The target is a bacterial polymerase beta nucleotidyltransferase domain-containing protein: MNALIKEKVGLFLERLSDNGITPEKAYIFGSYAKGIENRLSDIDIAIISSGLSNDRFKERIRLMKIAYSVDSRIEPVPFNSATFVEEDPLVWEILTTGMLL

The starting design is a 94-residue minibinder: EKELLRFLEKKRPRSEELVLALEVLFEEGDDPEALMKLVKRKYAEIEEIIRILRKLIREGHEVDSELLKAYYEQYEALKRLIRRLQRRMRRRRR

Predicted structure:
């Protein structure tokens, strides 16, 4: 993974904590985790925290505002800790192909 | 090809959520220049996805018409959003 991308991801995680969203776990997944990214690829980051509600659309907006200030390529995907379960096909993909941050 | 189609099928609902989030960010009115960059980036991505799906159809792969339709709807929504942002940015630059 590119050093600039690592720097941007690190800054994003810092700003989440600064805004009261303490990630219990975070994964980069998708094309960047697989090493097949292109200029059009989003930086997919799963954020897992008990502080995120089950309203994933509202939480996505909240995370997007923070990501927006760091790098427009960052696409955050929020999970309440209770909903981060293998029965969710996206969670299975994150756990099998993603990178723990 | 089959793996690529499956990827695009899985991506569709997350992509739809992002487009809706971009529309919400537009209505909030904060920092239109930064929002324009994000919207344009997503617009180019959707355009490429549509090209990929059309290529798979030409090659004889079975592509659910609802999948292609969903990406075209995102494309049109993003195009409209770009136009709205352009108008807003002209007014704010006075």
């Amino acid at each position: 993974m590119n050093a600039l991308i690592k720097e941007k991801v690190g800054l994003f995680l810092e700003r989440l904590s600064d805004n009261g969203i303490t990630p219990e776990k975070a994964y980069i997944f998708g094309s960047y985790a697989k090493g097949i990214e292109n200029r059009l690829s989003d930086i997919d980051i799963a954020i897992i925290s008990s502080g995120l509600s089950n309203d994933r659309f509202k939480e996505r907006i909240r995370l997007m505002k923070i990501a927006y200030s760091v790098d427009s390529r960052i696409e955050p995907v929020p999970f309440n800790s209770a909903t981060f379960v293998e029965e969710d096909p996206l969670v299975w993909e994150i756990l099998t192909t993603g990178m723990l941050l | 090809e089959k793996e690529l189609l499956r990827f695009l099928e899985k991506k569709r609902p997350r992509s739809e959520e992002l487009v809706l989030a971009l529309e919400v960010l537009f209505e909030e009115g904060d920092d239109p220049e930064a929002l324009m960059k994000l919207v344009k980036r997503k617009y180019a991505e959707i355009e490429e996805i549509i090209r990929i799906l059309r290529k798979l159809i030409r090659e004889g792969h079975e592509v659910d018409s609802e999948l292609l339709k969903a990406y075209y709807e995102q494309y049109e929504a993003l195009k409209r959003l770009i136009r709205r942002l352009q108008r807003r940015m002209r007014r704010r630059r006075r």

The site has a largely hydrophobic side, formed by target Phe57, Ile61, Met64 and Tyr68, and a more polar side, where loops present Asp42, Ser72 and Arg73 alongside Leu40. The binder lays two helices across it, with salt bridges to target Asp42, Asp44, Arg60 and Lys65. All structures and binding outcomes here are computed predictions, not laboratory measurements. Each design is built from and compared with the best one so far, called the baseline.

## Design 1: Leu25→Met and Arg41→His

Binder Leu25 rests on target Met64 and Lys65, while binder Arg41 sits against another positive residue, target Arg73. What do Leu25→Met and Arg41→His do together?

Result: Predicted binding is about the same, and the baseline stays. Met25 touches target Ile61 and Lys65, and His41 hydrogen-bonds to target Ser72. The like-charge pairing disappears, but the mutations' separate effects cannot be told apart.

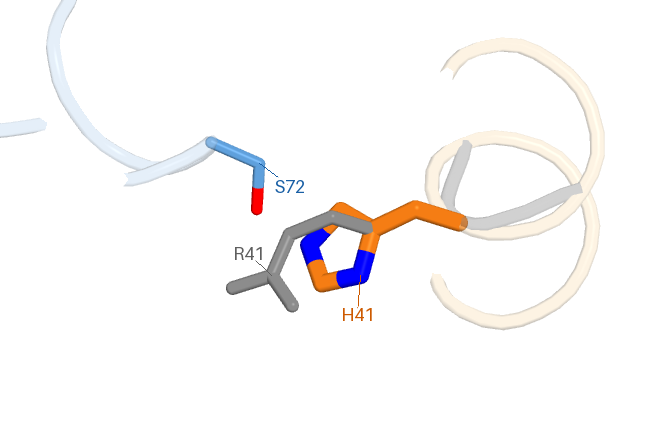
Arg41→His near target Ser72, with the old binder laid onto the new pose, the old side chain gray, the new one orange and the target blue. The close-ups each come from a single predicted structure, whose polar contacts are dashed; the text goes by what most predictions agree on, which may be fewer bonds.

## Design 2: Leu25→Asn and Leu35→Met

Binder Leu25 contacts target Met64 and Lys65, and binder Leu35 only grazes target Tyr68. How does Leu25→Asn fare with Leu35→Met?

Result: The design is level with the baseline by the score and is set aside. The binder shifts, and Asn25 hydrogen-bonds to the backbone of target Phe57 while touching Lys58 and Ile61. Binder Glu28 loses its salt bridge to target Lys65, so gains and losses may cancel.

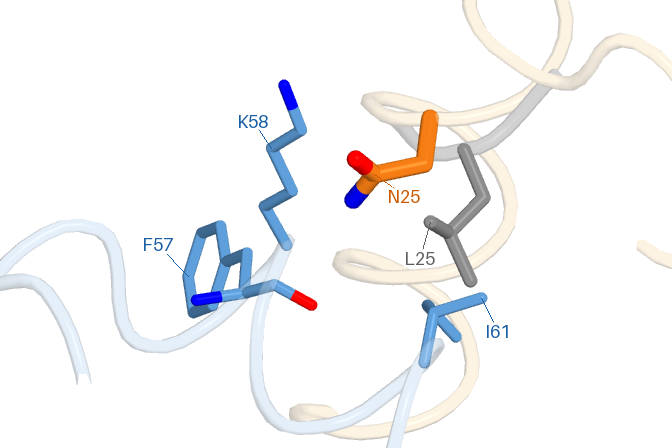
Leu25→Asn with target Phe57, Lys58 and Ile61, the old binder overlaid on the new pose.

## Design 3: Asp31→Asn

Asp31 lies in a binder loop and has no lasting contact with the target. Does removing its charge with Asp31→Asn matter?

Result: Expected affinity hardly moves, so Asp31 stays. Asn31 finds no steady partner either, which may be why, although binder Lys11 gains a hydrogen bond to the backbone of target Leu40.

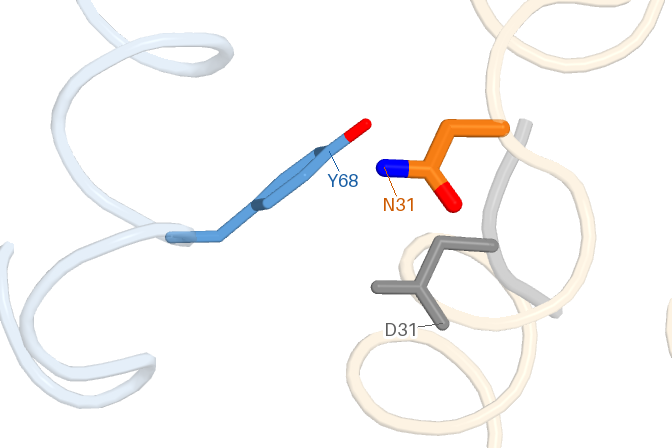
Asp31→Asn, shown with target Tyr68.

## Design 4: Leu38→Phe

On the binder's second helix, Leu38 leans against target Tyr68 and Ser72. What comes of making it aromatic with Leu38→Phe?

Result: This design is predicted to bind more tightly and becomes the baseline. Phe38 keeps those neighbors and also reaches target Met64. The broad ring probably covers this surface more fully than leucine does.

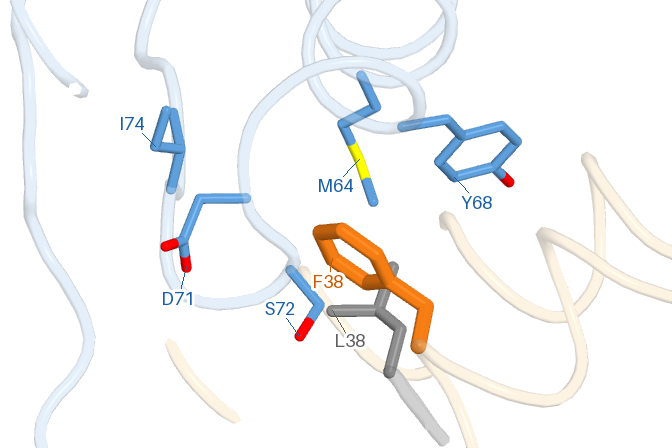
Leu38→Phe among target Met64, Tyr68, Asp71, Ser72 and Ile74.

## Design 5: Leu35→Ile

Leu35, on the same binder helix, just brushes target Tyr68. What happens when Leu35→Ile moves the side chain's branch closer to the backbone?

Result: The design is far inferior by the score, and Leu35 stays. The binder can no longer be placed reliably. Isoleucine generally suits helices less well than leucine, which might contribute, but the contacts do not explain so large a drop.

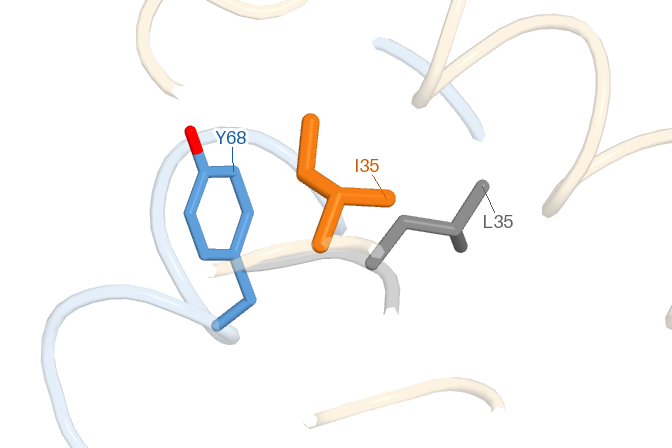
Leu35→Ile beside target Tyr68.

## Design 6: Leu20→Glu and Glu48→Asp

Leu20 on the binder's first helix meets target Phe57, and Glu48 on its second meets target Leu40. What is the effect of Leu20→Glu plus Glu48→Asp?

Result: The pair is expected to reduce affinity and is dropped. No dependable pose emerges. A charge beside the target's Phe57 ring could be costly, as could a shorter reach toward Leu40, but neither mutation is tested alone.

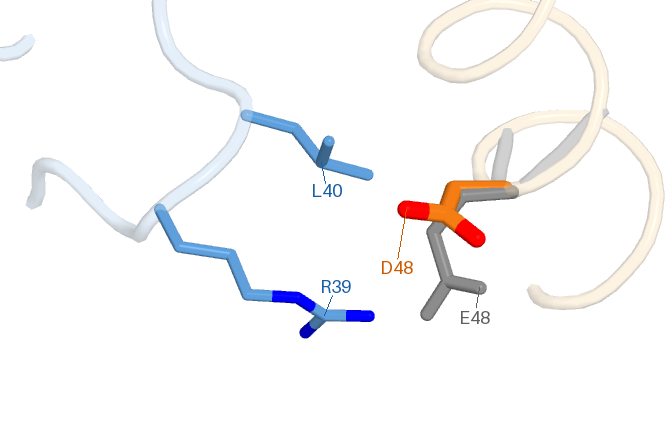
Glu48→Asp with target Arg39 and Leu40, the variant overlaid on the earlier pose.

## Design 7: Arg41→His and Glu48→Gln

In the baseline, binder Arg41 lies against target Ser72 and Arg73, and binder Glu48 against target Leu40. What if Arg41→His is combined with Glu48→Gln?

Result: The modelled interaction gets much stronger, and both mutations join Phe38 in the baseline. His41 hydrogen-bonds to target Asp42 and the Leu40 backbone while touching Leu40 and Arg73, and Gln48 remains on Leu40. Binder Asp31 now meets target Tyr68, and binder Phe38 reaches target Asp71.

A compact, mostly neutral histidine plausibly suits these loops better than arginine. Still, Arg41→His brings no net gain in Design 1, with different companions, so the credit here belongs to the pair.

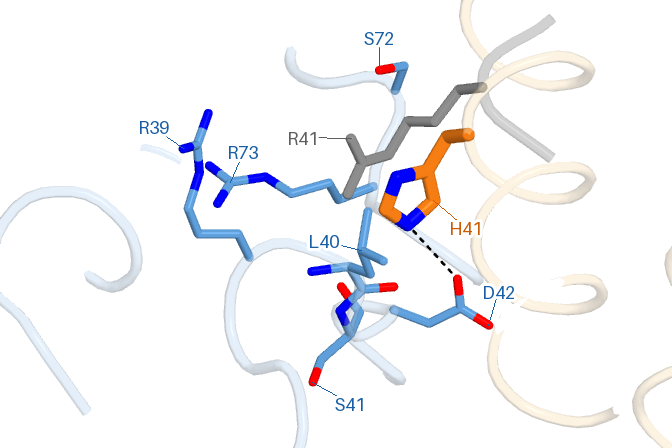
Arg41→His amid target Arg39, Leu40, Ser41, Asp42, Ser72 and Arg73.

## Design 8: Leu25→Lys

Binder Leu25 now nestles among target Ile61, Met64, Lys65 and Tyr68. How does this patch respond to Leu25→Lys?

Result: Binding is predicted to be far weaker, so the mutation is discarded. The binder's placement becomes uncertain. A likely cause is putting a positive charge among hydrophobic side chains and next to target Lys65.

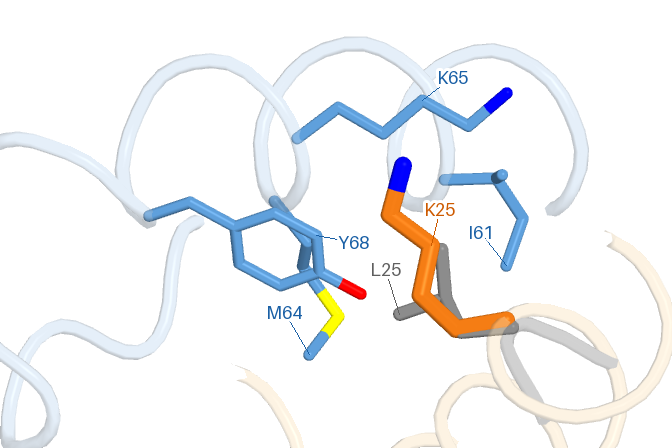
Leu25→Lys superimposed on the earlier pose, with target Ile61, Met64, Lys65 and Tyr68.

## Design 9: Glu45→Asp

Glu45, on the binder's second helix, sits close to target Asp42, which is also negative. What does shortening it with Glu45→Asp do?

Result: The mutation is expected to reduce affinity sharply, and Glu45 stays. Asp45 only skims target Leu40, while binder Asp31 loses target Tyr68 and binder Phe38 loses target Asp71. Glutamate's length, or its greater preference for helices, may help seat the binder despite the nearby charge.

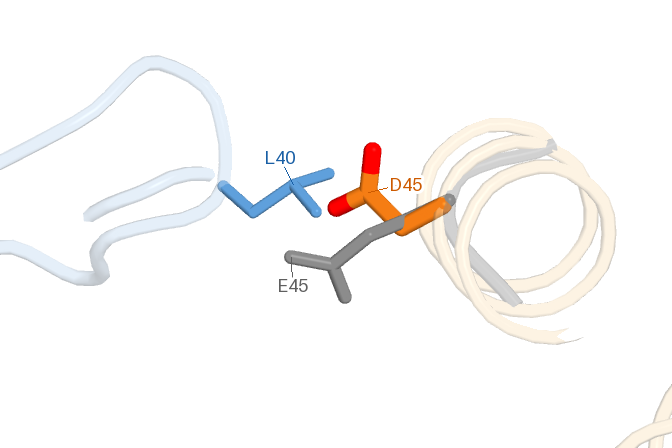
Glu45→Asp near target Leu40, the old binder overlaid on the new pose.

## Design 10: Leu20→Phe

Binder Leu20 presses against the ring of target Phe57. How does a second ring, from Leu20→Phe, compare?

Result: By the score it is far inferior, leaving the baseline unchanged. The prediction settles on no trustworthy pose. Aromatic rings can stack favorably, but this spot may lack the room or the angle.

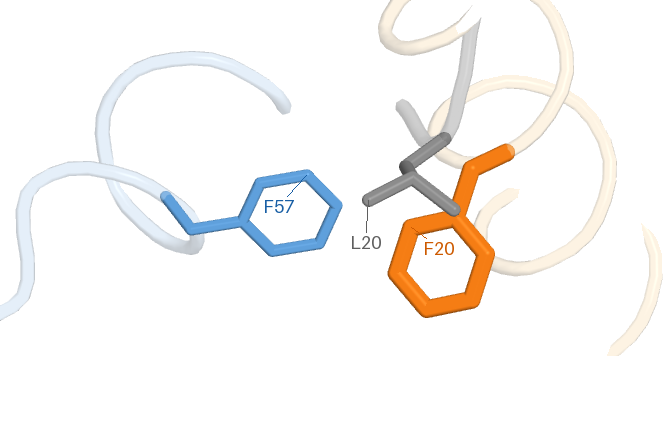
Leu20→Phe next to target Phe57.

## Design 11: Leu20→Trp and Ala34→Tyr

Binder Leu20 touches target Phe57, and Ala34 on the binder's second helix touches target Tyr68. What follows from enlarging both, with Leu20→Trp and Ala34→Tyr?

Result: The modelled interaction gets much weaker, and neither mutation is kept. There is no reliable pose to inspect. Crowding is a reasonable guess and agrees with Leu20→Phe, but the share due to Tyr34 is unknown.

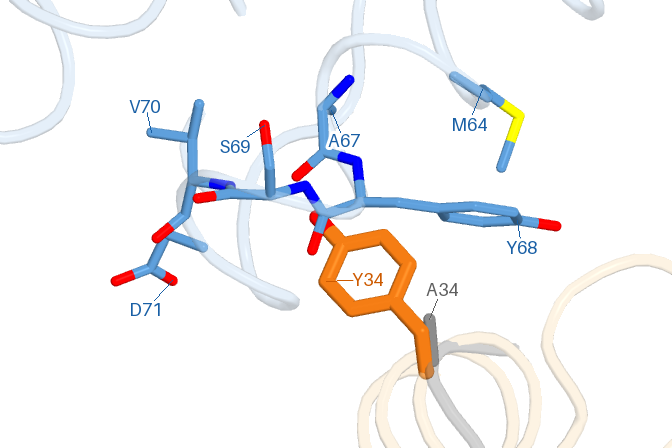
Ala34→Tyr superimposed on the earlier pose, with target residues including Met64, Ala67, Tyr68 and Asp71.

## Design 12: Val24→Ala

Val24, on the binder's first helix, contacts target Phe57 and Ile61. What does trimming it with Val24→Ala change?

Result: The design is predicted to bind much more weakly, so Val24 remains. Ala24 keeps target Phe57 but no longer reaches Ile61, and binder Asp31 parts from target Tyr68. The lost hydrophobic packing probably outweighs new contacts elsewhere, such as binder Phe38 with target Met64.

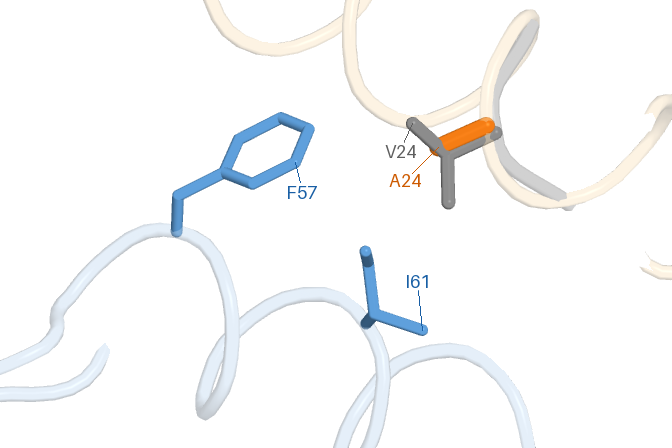
Val24→Ala facing target Phe57 and Ile61.

## Design 13: His41→Glu

Binder His41 hydrogen-bonds to target Asp42 and the Leu40 backbone, and lies alongside Arg73. How does an acid fare here, with His41→Glu?

Result: Expected affinity falls steeply, and the baseline keeps His41. No convincing pose is found. Glutamate might attract target Arg73, but it would likely repel Asp42, and its charged side chain cannot donate hydrogen bonds as histidine can.

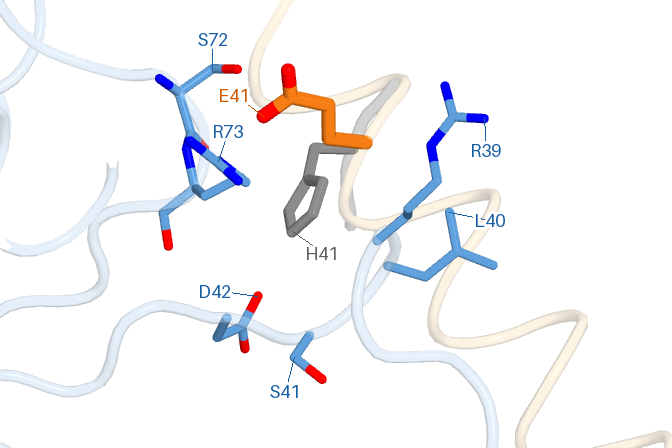
His41→Glu superimposed on the earlier pose, with target residues including Leu40, Asp42, Ser72 and Arg73.

## Design 14: Val24→Ile

Binder Val24 sits against target Phe57 and Ile61. What if Val24→Ile adds a carbon?

Result: This design is far inferior by the score and is not kept. Ile24 touches the same residues, yet binder Arg14, Asp31 and Phe38 lose target Phe29, Tyr68 and Ala67, respectively, while some other contacts form. The local contacts offer no explanation, though extra bulk may nudge the whole binder.

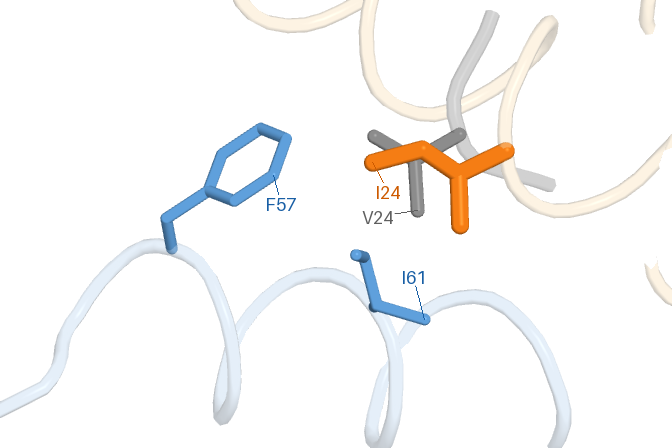
Val24→Ile alongside target Phe57 and Ile61.

## Design 15: Phe38→Ile

Binder Phe38 now spans target Ala67, Tyr68, Asp71 and Ser72. What happens when Phe38→Ile swaps the ring for a branched chain?

Result: A large loss of affinity is predicted, and Phe38 stays. Ile38 reaches only target Tyr68 and Ser72, as the original leucine does. That supports the idea that this position benefits from the ring's breadth as well as its hydrophobicity.

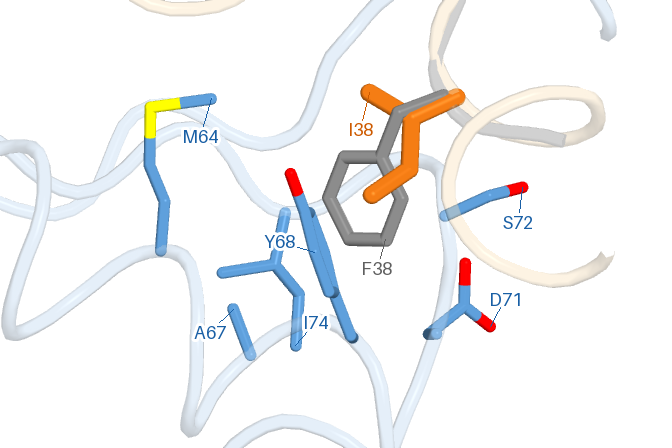
Phe38→Ile among target Met64, Ala67, Tyr68, Asp71, Ser72 and Ile74.

## Design 16: Phe7→Met

Phe7, early in the binder's first helix, rests on target Gly30. What does the more flexible side chain of Phe7→Met bring?

Result: The modelled interaction is about as strong as before, and the baseline keeps Phe7. Met7 contacts target Ile36 instead, apparently trading one contact for another of similar worth.

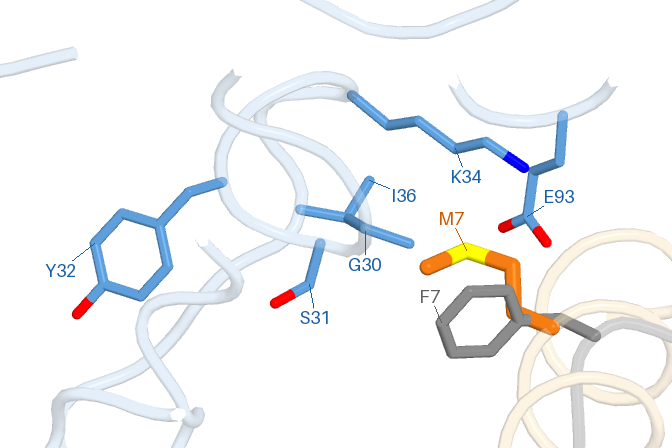
Phe7→Met with target Gly30, Ser31, Tyr32, Lys34, Ile36 and Glu93.

## Design 17: Leu25→Met

Binder Leu25 is surrounded by target Ile61, Met64, Lys65 and Tyr68. What does Leu25→Met do on its own in this baseline?

Result: The mutation is expected to enhance affinity and is carried forward. Met25 lies against target Ile61, Met64 and Tyr68. Binder Asp30 gains a hydrogen bond to target Tyr68 as binder Asp31 lets go, and binder Phe7 and Ala21 pick up target Leu40 and Ile61, respectively. Binder Arg14 and His41 give up some packing.

Flexible methionine may let the surrounding residues settle more comfortably. It gives no net gain alongside Arg41→His in Design 1, so its value seems to depend on the rest of the binder.

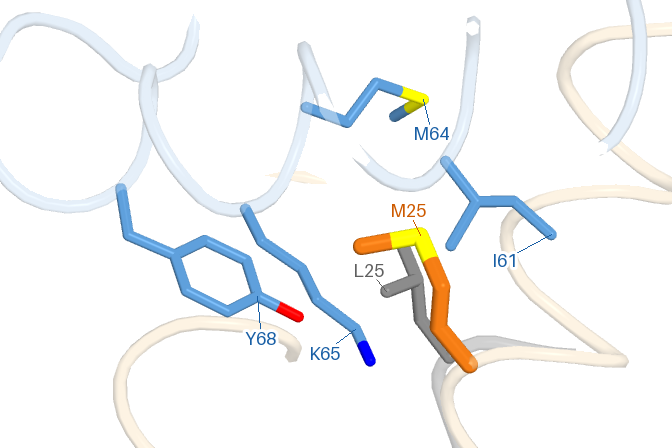
Leu25→Met among target Ile61, Met64, Lys65 and Tyr68.

## What the target wants

Design 17 is the best overall, combining Leu25→Met, Leu38→Phe, Arg41→His and Glu48→Gln, and it is predicted to bind far more tightly than the start.

Its sequence is: EKELLRFLEKKRPRSEELVLALEVMFEEGDDPEALMKFVKHKYAEIEQIIRILRKLIREGHEVDSELLKAYYEQYEALKRLIRRLQRRMRRRRR

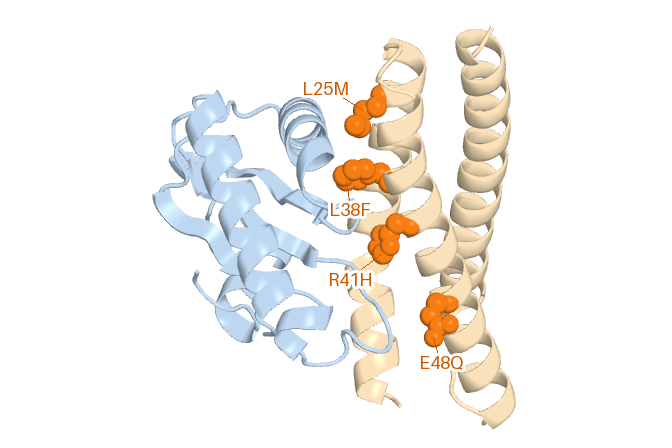
The final complex, with the target pale blue, the binder pale orange and the side chains that differ from the start as orange spheres.

Over target Phe57, Ile61, Met64 and Tyr68, the predictions favor closely fitted hydrophobic side chains: leucine at binder position 20, valine at 24, flexible methionine at 25 and a broad phenylalanine ring at 38. At the target's loops, they favor binder His41, hydrogen-bonded to target Asp42, in combination with Gln48, and they prefer glutamate to aspartate at 45.

Salt bridges complete the modelled interface, although no design tests them directly. Binder Arg14 pairs with target Asp44 and Glu93, binder Glu17 with target Arg60, binder Glu28 and Asp30 with target Lys65, and binder Lys11 and Lys42 with target Asp42.

In the binder, the predictions disfavor lysine at 25, glutamate at 41, an aromatic ring at 20, either shrinking or enlarging Val24, and isoleucine at 35 or 38. Above all they favor a precise fit, since even a one-carbon change can sharply reduce predicted affinity.